# Shaping a minibinder for an Lpp-LpqN domain-containing protein

The target is an Lpp-LpqN domain-containing protein, possibly just one domain of it. Its binding site consists largely of loops, bordered by short stretches of helix and strand, and a 74-residue minibinder meets it with two helices and a loop. Every structure and outcome here is a computed prediction, and no binding was measured.

Target sequence: MPTEEQLAYDLLRRTDYGRVATSMRALPFLAVARHVVVEGRILLRMHRGFGYHQACVGSVVAYGADNLSTETARDGQWTVQFVGMCETFTPTTRDLELFGPTPHYVDGDLFDPVYLRIDPQLAKVHTLTRAGDGASRALTPVGGPARCYSVSPSPP

Starting binder: SSSSSGGFSKEQEEYIERNTAFLLKLAKNDLKEGEKMSEEEMYDTLSKYQGVKDEKIKKEIVRRVKEKLAELAQ

A model of the two together, with the target as the first chain:
């Protein structure tokens, strides 16, 4: 049986991007990161130019991802969150291959990568369910489909 | 540019230095695994994984990495 932690890693692997929650001088920030999961660690790539990585290094951070924007979700909708110490690291060539190519630009500047690693101490999984769908809410279709045709909408 | 080493701005120089250090560390890690990073792989890494687009800057980074690797191998 998978633990909550193992499930959290499995779900995280299904996504490419997440958000690091950190603070700088008592102000909270969210930084977008590209992530990969390697051997029970979360590897991150961020844009150096925003400076958020400086607040992450040497700190305990939270890292979150989800599939809430996915139109079809094979295993339902979920969120995951990890908490752990964040440090810089030097990726291997294989790590770089897992990250894939960088974006070209961010806010008109060239993307300038910096790489971080989170060693999670805590992992949480939350599943989301649709509103109560029971038999009492079943809707029976009324007759055949509506006869709305897409008439030629090319007005002059 | 007026410099004998191909005038880079202060910002460009810092960018070059960071990417030189990055690529050098990556090349050293490859050597520990018994794999020597080729010049072609250095250019590809800079373009693809580090987002270094300027060809003059890429050439200078690669030149510095090769020089530093040669110093270590002496």
């Amino acid at each position: 049986m998978p633990t909550e932690e193992q499930l959290a890693y499995d779900l995280l692997r299904r996504t490419d991007y997440g958000r690091v929650a950190t603070s700088m001088r008592a102000l909270p920030f969210l930084a977008v990161a590209r992530h990969v999961v390697v051997e029970g660690r979360i590897l991150l790539r961020m844009h150096r130019g925003f400076g958020y990585h400086q607040a992450c290094v040497g700190s305990v951070v939270a890292y979150g991802a989800d599939n809430l924007s996915t139109e079809t979700a094979r295993d339902g909708q979920w969120t995951v969150q990890f908490v752990g110490m964040c440090e810089t690291f030097t990726p291997t060539t294989r790590d770089l291959e897992l990250f894939g190519p960088t974006p070209h630009y961010v806010d008109g500047d060239l993307f300038d990568p910096v790489y971080l690693r989170i060693d999670p101490q805590l992992a949480k999984v939350h599943t989301l369910t649709r509103a109560g769908d029971g038999a009492s809410r079943a809707l029976t279709p009324v007759g055949g489909p509506a006869r709305c045709y897409s008439v030629s909408p090319s007005p002059p | 540019s007026s410099s004998s080493s191909g005038g880079f701005s202060k910002e460009q120089e810092e960018y070059i230095e960071r990417n030189t250090a990055f690529l050098l560390k990556l090349a050293k890690n490859d050597l520990k695994e018994g794999e020597k990073m080729s010049e072609e792989e250095m250019y590809d890494t800079l373009s693809k994984y580090q987002g270094v687009k300027d060809e003059k800057i890429k050439k200078e980074i690669v030149r510095r990495v090769k020089e530093k690797l040669a110093e270590l191998a002496q």

Each variant is compared with the working design, the best one so far. Swapped residues always belong to the binder, and the partners they touch belong to the target.

## The second helix and its neighbours

Does K25->L + L26->R + N29->E + Y49->F improve predicted binding? In the first helix, K25 rests on the target's T90, L26 on T92 and L96, and N29 grazes T90 and P91. In the second, Y49 lies against L96, E97, G100 and P101, and its backbone hydrogen-bonds to Y115. No, it is a large regression. No reliable docked structure emerges, so the four swaps cannot be judged separately.

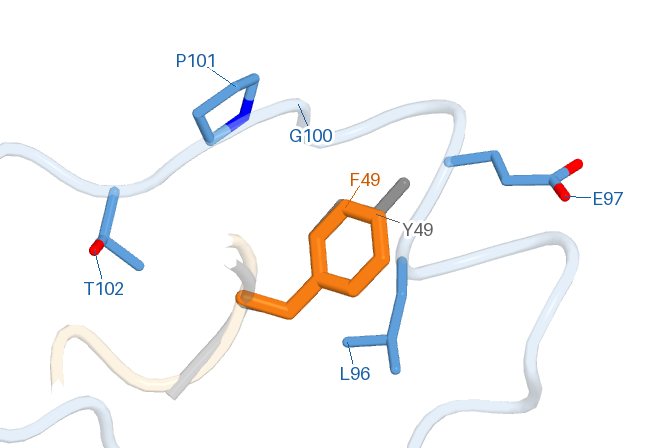
Y49->F beside target L96, E97, G100, P101 and T102, with the old side chain gray, the new one orange and target residues blue. In every panel, a dashed line is a polar contact in that particular model; a bond that most other predictions lack is treated as absent in the text.

Does Q50->N damage the interface? Q50, in the second helix, hydrogen-bonds to the target's Y115. Yes, predicted binding suffers. N50 only brushes T102, F111 and P113. Asparagine keeps the amide but is one carbon shorter, probably too short to reach a partner.

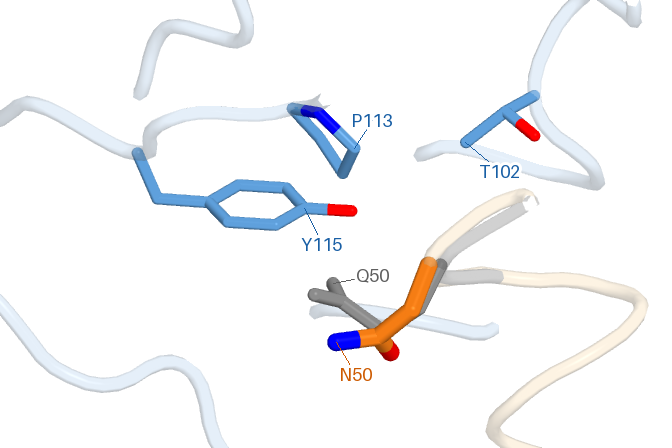
Q50->N with target T102, P113 and Y115.

How would Y15->Q + R18->Y + Y49->G + Q50->M change engagement? In the first helix, Y15 skims the target's D112, while R18 forms a salt bridge with it and lies against the like-charged R48. Y49 and Q50 both bond to Y115. Modelled engagement weakens greatly, leaving no dependable pose. Losing a salt bridge, a packed ring and an amide together is plausibly too much.

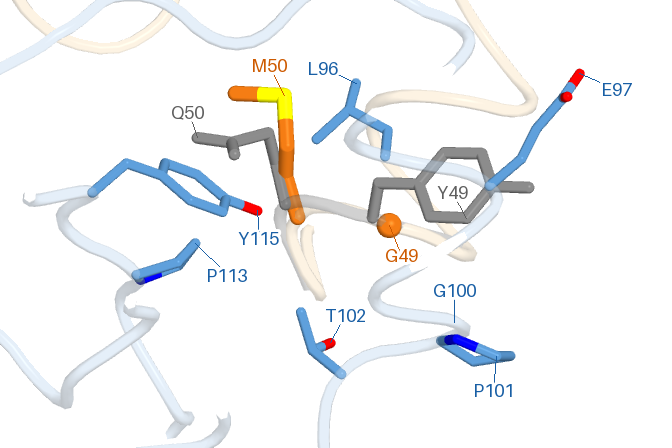
Y49->G + Q50->M overlaid on the working design's pose, near target L96, P101 and Y115.

Is D30->L + K48->I an improvement? D30, in the first helix, hydrogen-bonds to the target's T93. The binder's K48, in the second, leans on P101 and pairs backbone to backbone with T102. No, the prediction is far worse, and the binder's placement becomes uncertain. Leucine cannot make the side-chain bond to T93, though isoleucine may share the blame.

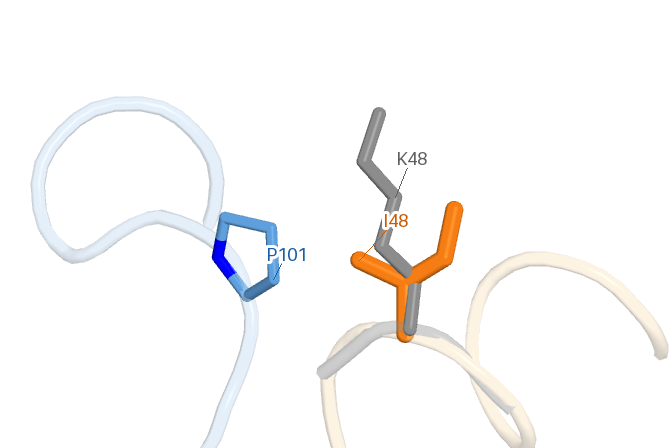
K48->I overlaid on the working design's pose, beside target P101.

Would R18->P + L26->E + N29->H + Y49->H harm binding? R18 pairs with D112, L26 covers T92 and L96, N29 skims T90 and P91, and Y49 spans L96 to P101. Yes, predicted binding suffers badly, with no trustworthy pose. Proline may disrupt the helix, and glutamate is an unlikely partner for L96, but neither is tested alone.

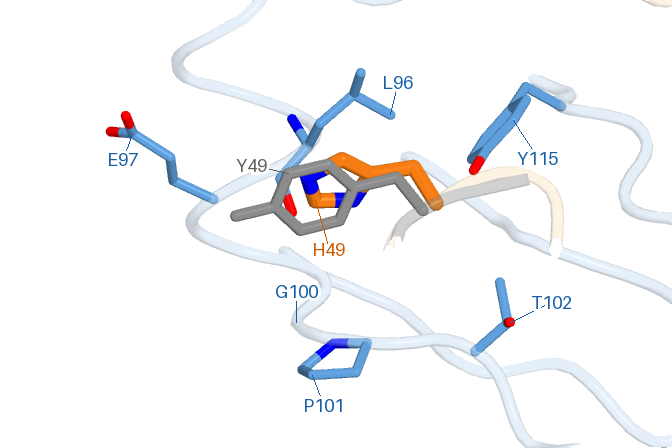
Y49->H overlaid on the working design's pose, near target L96, P101 and Y115.

What does R18->T + F22->Y + N29->V + Y49->F do to engagement? F22, in the first helix, sits against the target's P91, L96 and Y115. R18 supplies the salt bridge, N29 a faint touch and Y49 broad packing. Computed engagement drops sharply, and the complex cannot be placed with confidence. Threonine cannot replace the salt bridge, and either ring swap could add to the loss.

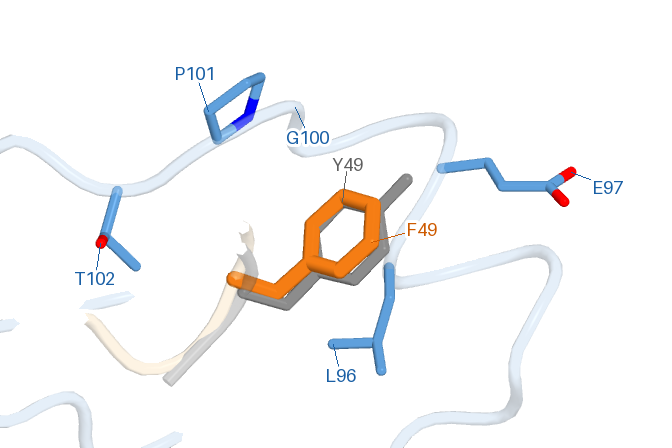
Y49->F overlaid on the working design's pose, near target L96, E97 and P101.

Does Y49->F alone improve binding? The tyrosine contacts L96, E97, G100, P101 and Y115. No, it is a large predicted regression. F49 keeps the packing and the backbone bond, so the contacts do not explain the result. The hydroxyl apparently matters, and its removal may have hurt the earlier variants containing this swap.

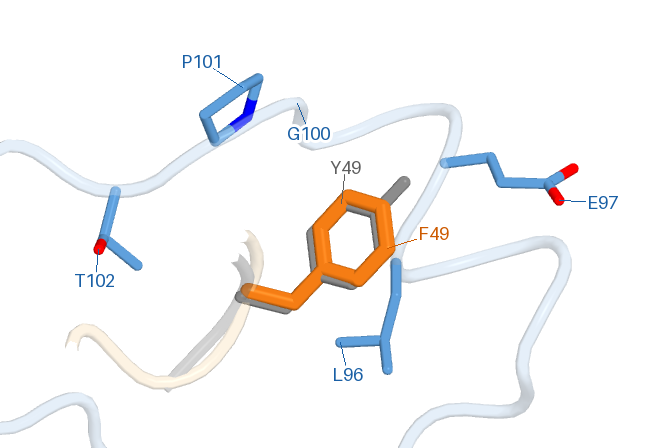
Y49->F with target L96, E97, G100, P101 and T102.

## The first helix

Does E11->K + N29->Q damage the interface? E11 has no lasting contact with the target, and N29 grazes T90 and P91. No, predicted binding benefits, and this becomes the working design. K11 also stays clear, Q29 adds a light touch on T92, and the binder's K53 stops packing on H104. These small shifts explain little, and neither swap can claim the gain alone.

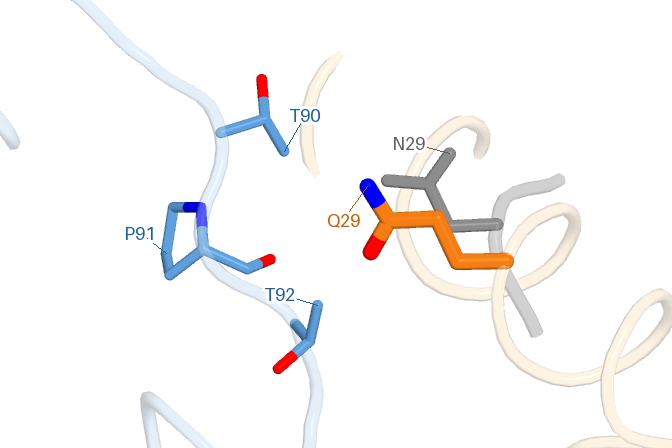
N29->Q with target T90, P91 and T92.

How would F22->Q + L26->I alter engagement? F22 now covers T90, P91, L96 and Y115, and L26 meets T92, T93 and L96. Predicted engagement is much weaker. I26 retains T92 and L96, but Q22 merely brushes P113. Although the binder's D30 gains contact with T93, its Y15, R18 and K25 lose packing. The missing hydrophobic ring is the likelier cause.

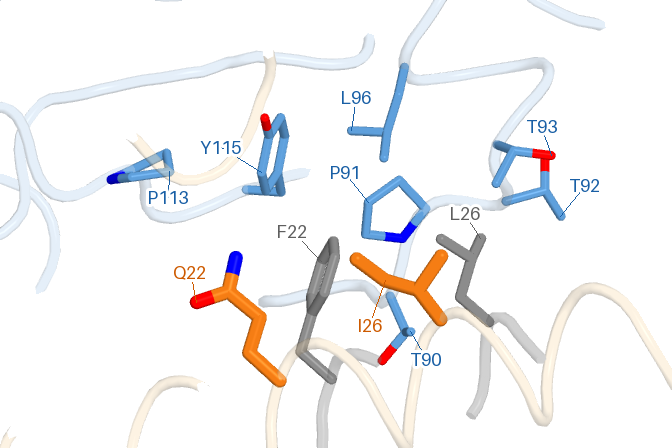
F22->Q + L26->I with target P91, T92, L96, P113 and Y115.

## The binder loop and the helices before it

Does G51->N represent an improvement? G51, in the loop after the second helix, hardly reaches the target's T102, L110 and F111. Yes, predicted binding improves, and the swap is kept. N51 hydrogen-bonds to the backbones of H104 and F111 and packs against H104. An amide can both donate and accept bonds, which suits exposed backbone. This seems to outweigh losing Y15's packing on D112 and Q50's bond to Y115.

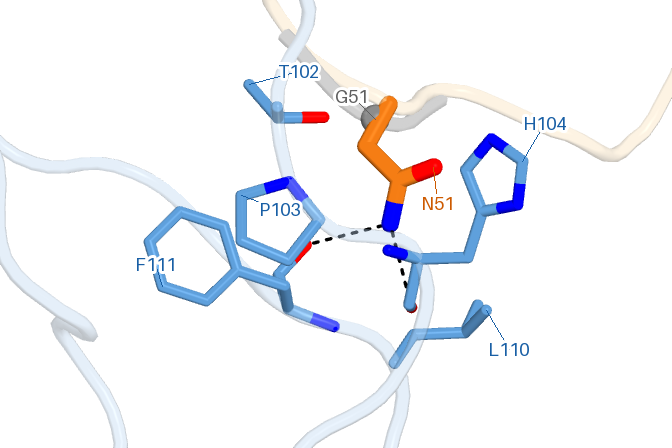
G51->N with target T102, P103, H104, L110 and F111.

Would L26->S + D30->Q + K48->T + K53->E hurt the interface? L26 lies on T92 and L96, D30 bonds to T93, K48 meets P101 and T102, and the loop's K53 rests on L110. Yes, modelled binding suffers greatly. Q30, T48 and E53 preserve those contacts and Q29 gains packing on T92, but S26 only skims T90, P91 and T93. Lost hydrophobic bulk may be responsible, as may the charge reversal at binder position 53.

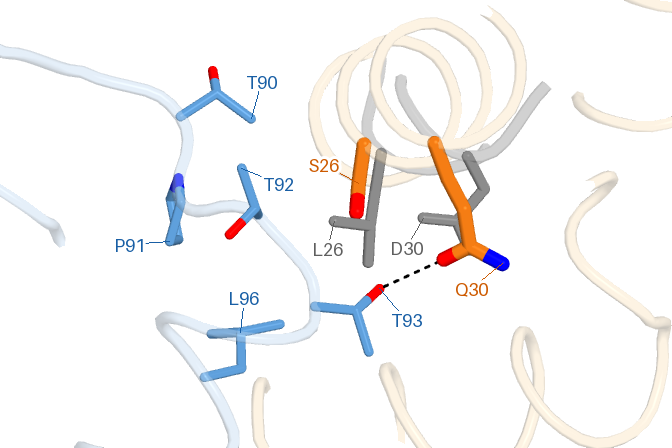
L26->S + D30->Q with target T90, P91, T92, T93 and L96.

How does K25->E + D30->E + Q50->R + K53->R affect engagement? K25 rests on T90, D30 bonds to T93, K53 lies on L110, and Q50 now just grazes T102, F111, P113 and Y115. Predicted engagement strengthens, and all four swaps join the working design. E25 and E30 keep the old contacts. R50 bonds to the backbone of P113, while R53 bonds to H104 and packs on H104 and L110. Meanwhile, L26 loses packing on L96, K48 on P101 and Y49 on E97. Arginine's reach and hydrogen-bond donors may explain the gain, though no swap is isolated.

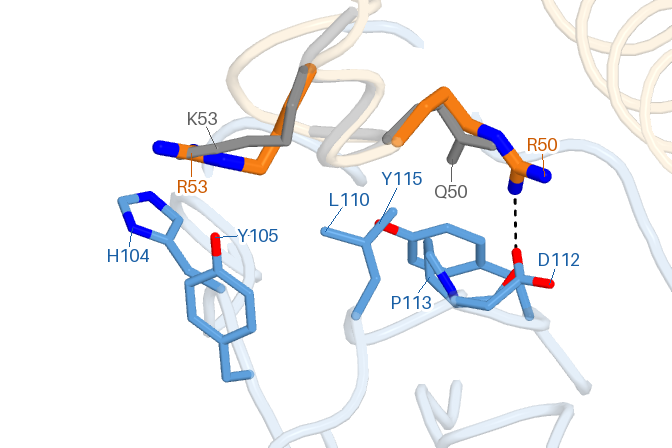
Q50->R + K53->R with target H104, L110, D112, P113 and Y115.

Is R18->V + N51->Y an improvement? R18 pairs with the target's D112, and N51 links the backbones of H104 and F111. No, it is a large predicted regression without a credible pose. Valine has no charge, and tyrosine is probably too bulky to reproduce the amide's bonds.

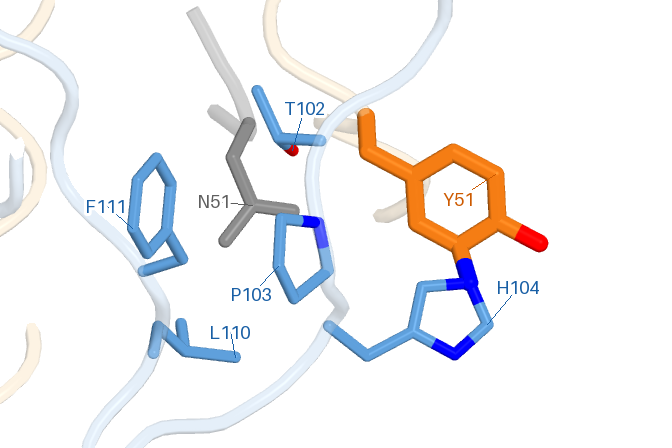
N51->Y with target T102, P103, H104, L110 and F111.

Does Y15->F + E30->L + R50->G + N51->L damage binding? Y15 skims L110 and D112, E30 bonds to T93, R50 to P113, and N51 to H104 and F111. Yes, computed binding falls steeply, and no firm placement is found. None of the new side chains can hydrogen-bond, which probably leaves this polar surface poorly matched.

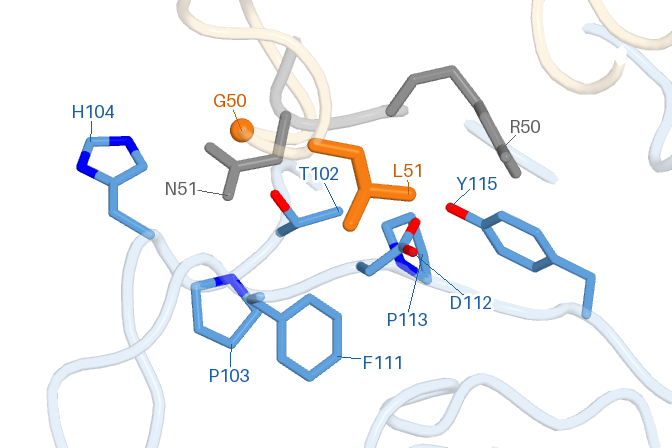
R50->G + N51->L overlaid on the working design's pose, near target H104, F111 and P113.

How would Y15->F + F22->W + E33->I + N51->D change engagement? Y15 grazes L110 and D112, F22 covers P91, L96 and Y115, the first helix's E33 has no steady partner, and N51 bonds to H104 and F111. Predicted engagement weakens greatly, and the docking is unreliable. Aspartate lacks asparagine's side-chain donor, and tryptophan may crowd its patch, but the causes cannot be separated.

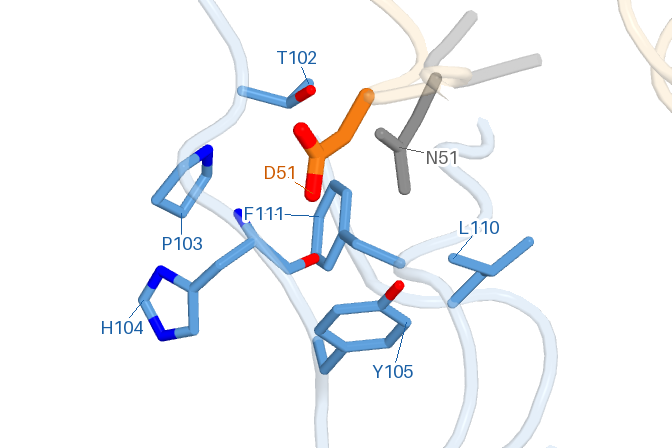
N51->D with target T102, H104, Y105, L110 and F111.

## The patch around target P91 and L96

Does F22->H + L26->Q improve binding? F22 packs against P91, L96 and Y115, and L26 against T92. No, the prediction is worse. H22 only brushes T90. Q26 bonds to T93, Q29 gains packing on T90, and N51 adds a bond to the backbone of P103. These additions apparently cannot replace the lost nonpolar packing.

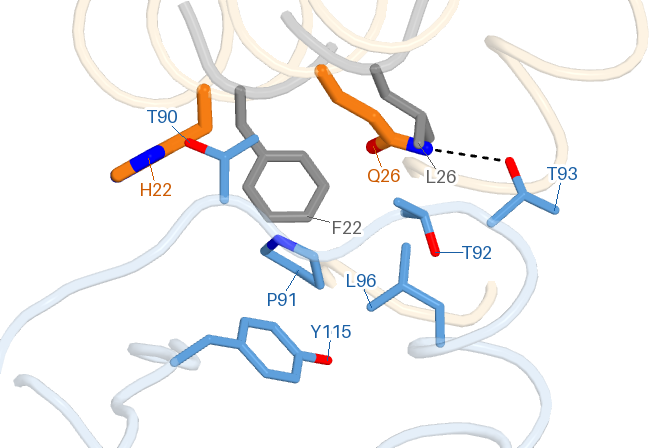
F22->H + L26->Q with target P91, T92, T93, L96 and Y115.

Would F22->Y alone damage the interface? The phenyl ring touches P91, L96 and Y115. Yes, predicted binding suffers. Y22 keeps all three and adds T90, and K48 regains P101, so the contacts offer no clear explanation. A hydroxyl may be costly in this largely nonpolar patch.

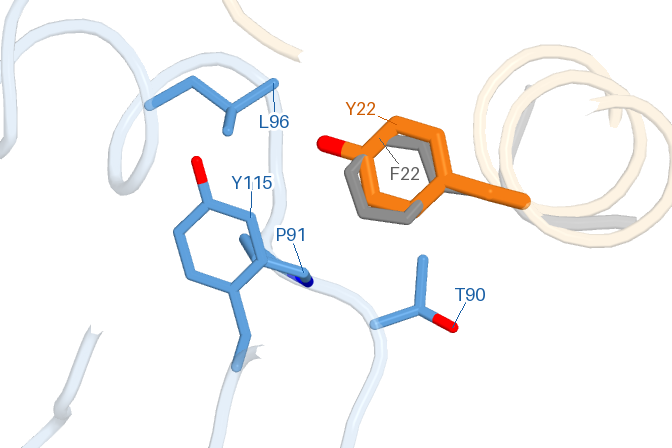
F22->Y with target T90, P91, L96 and Y115.

## What the target wants

The best design carries E11->K + K25->E + N29->Q + D30->E + Q50->R + G51->N + K53->R. It is predicted to bind far better than the start, with a confidently modelled interface.

Final binder: SSSSSGGFSKKQEEYIERNTAFLLELAKQELKEGEKMSEEEMYDTLSKYRNVRDEKIKKEIVRRVKEKLAELAQ

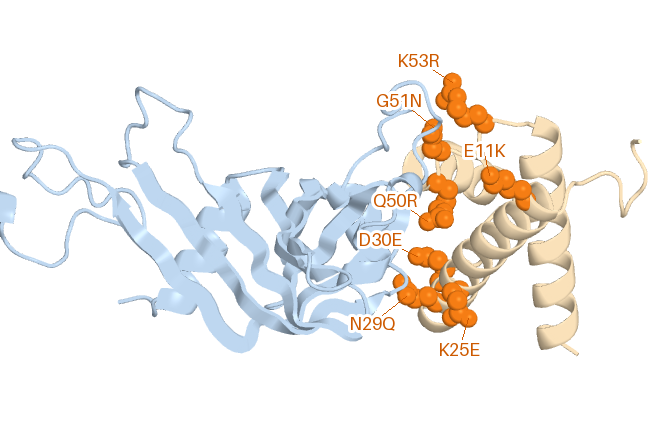
The final complex, with the target pale blue, the binder pale orange and side chains that differ from the start as orange spheres.

The predictions favor two specific rings on the binder: phenylalanine at 22 against the target's P91, L96 and Y115, and tyrosine at 49 against L96, G100 and P101. Adding a hydroxyl to the first or removing it from the second is unfavorable, even when the contacts survive.

Around these rings they favor polar partners, most clearly asparagine at 51 for the backbones of H104 and F111. With support only from combined swaps, they also favor arginine at 18 for D112, at 50 for P113 and at 53 for H104 and L110, a hydrogen-bonding residue at 30 for T93, and leucine at 26 for T92. The binder's backbone at 48 pairs with T102.

The modelling argues against shortening the side chain at 50, putting polar residues at 22, or trading the hydrogen-bonding side chains for hydrophobic ones.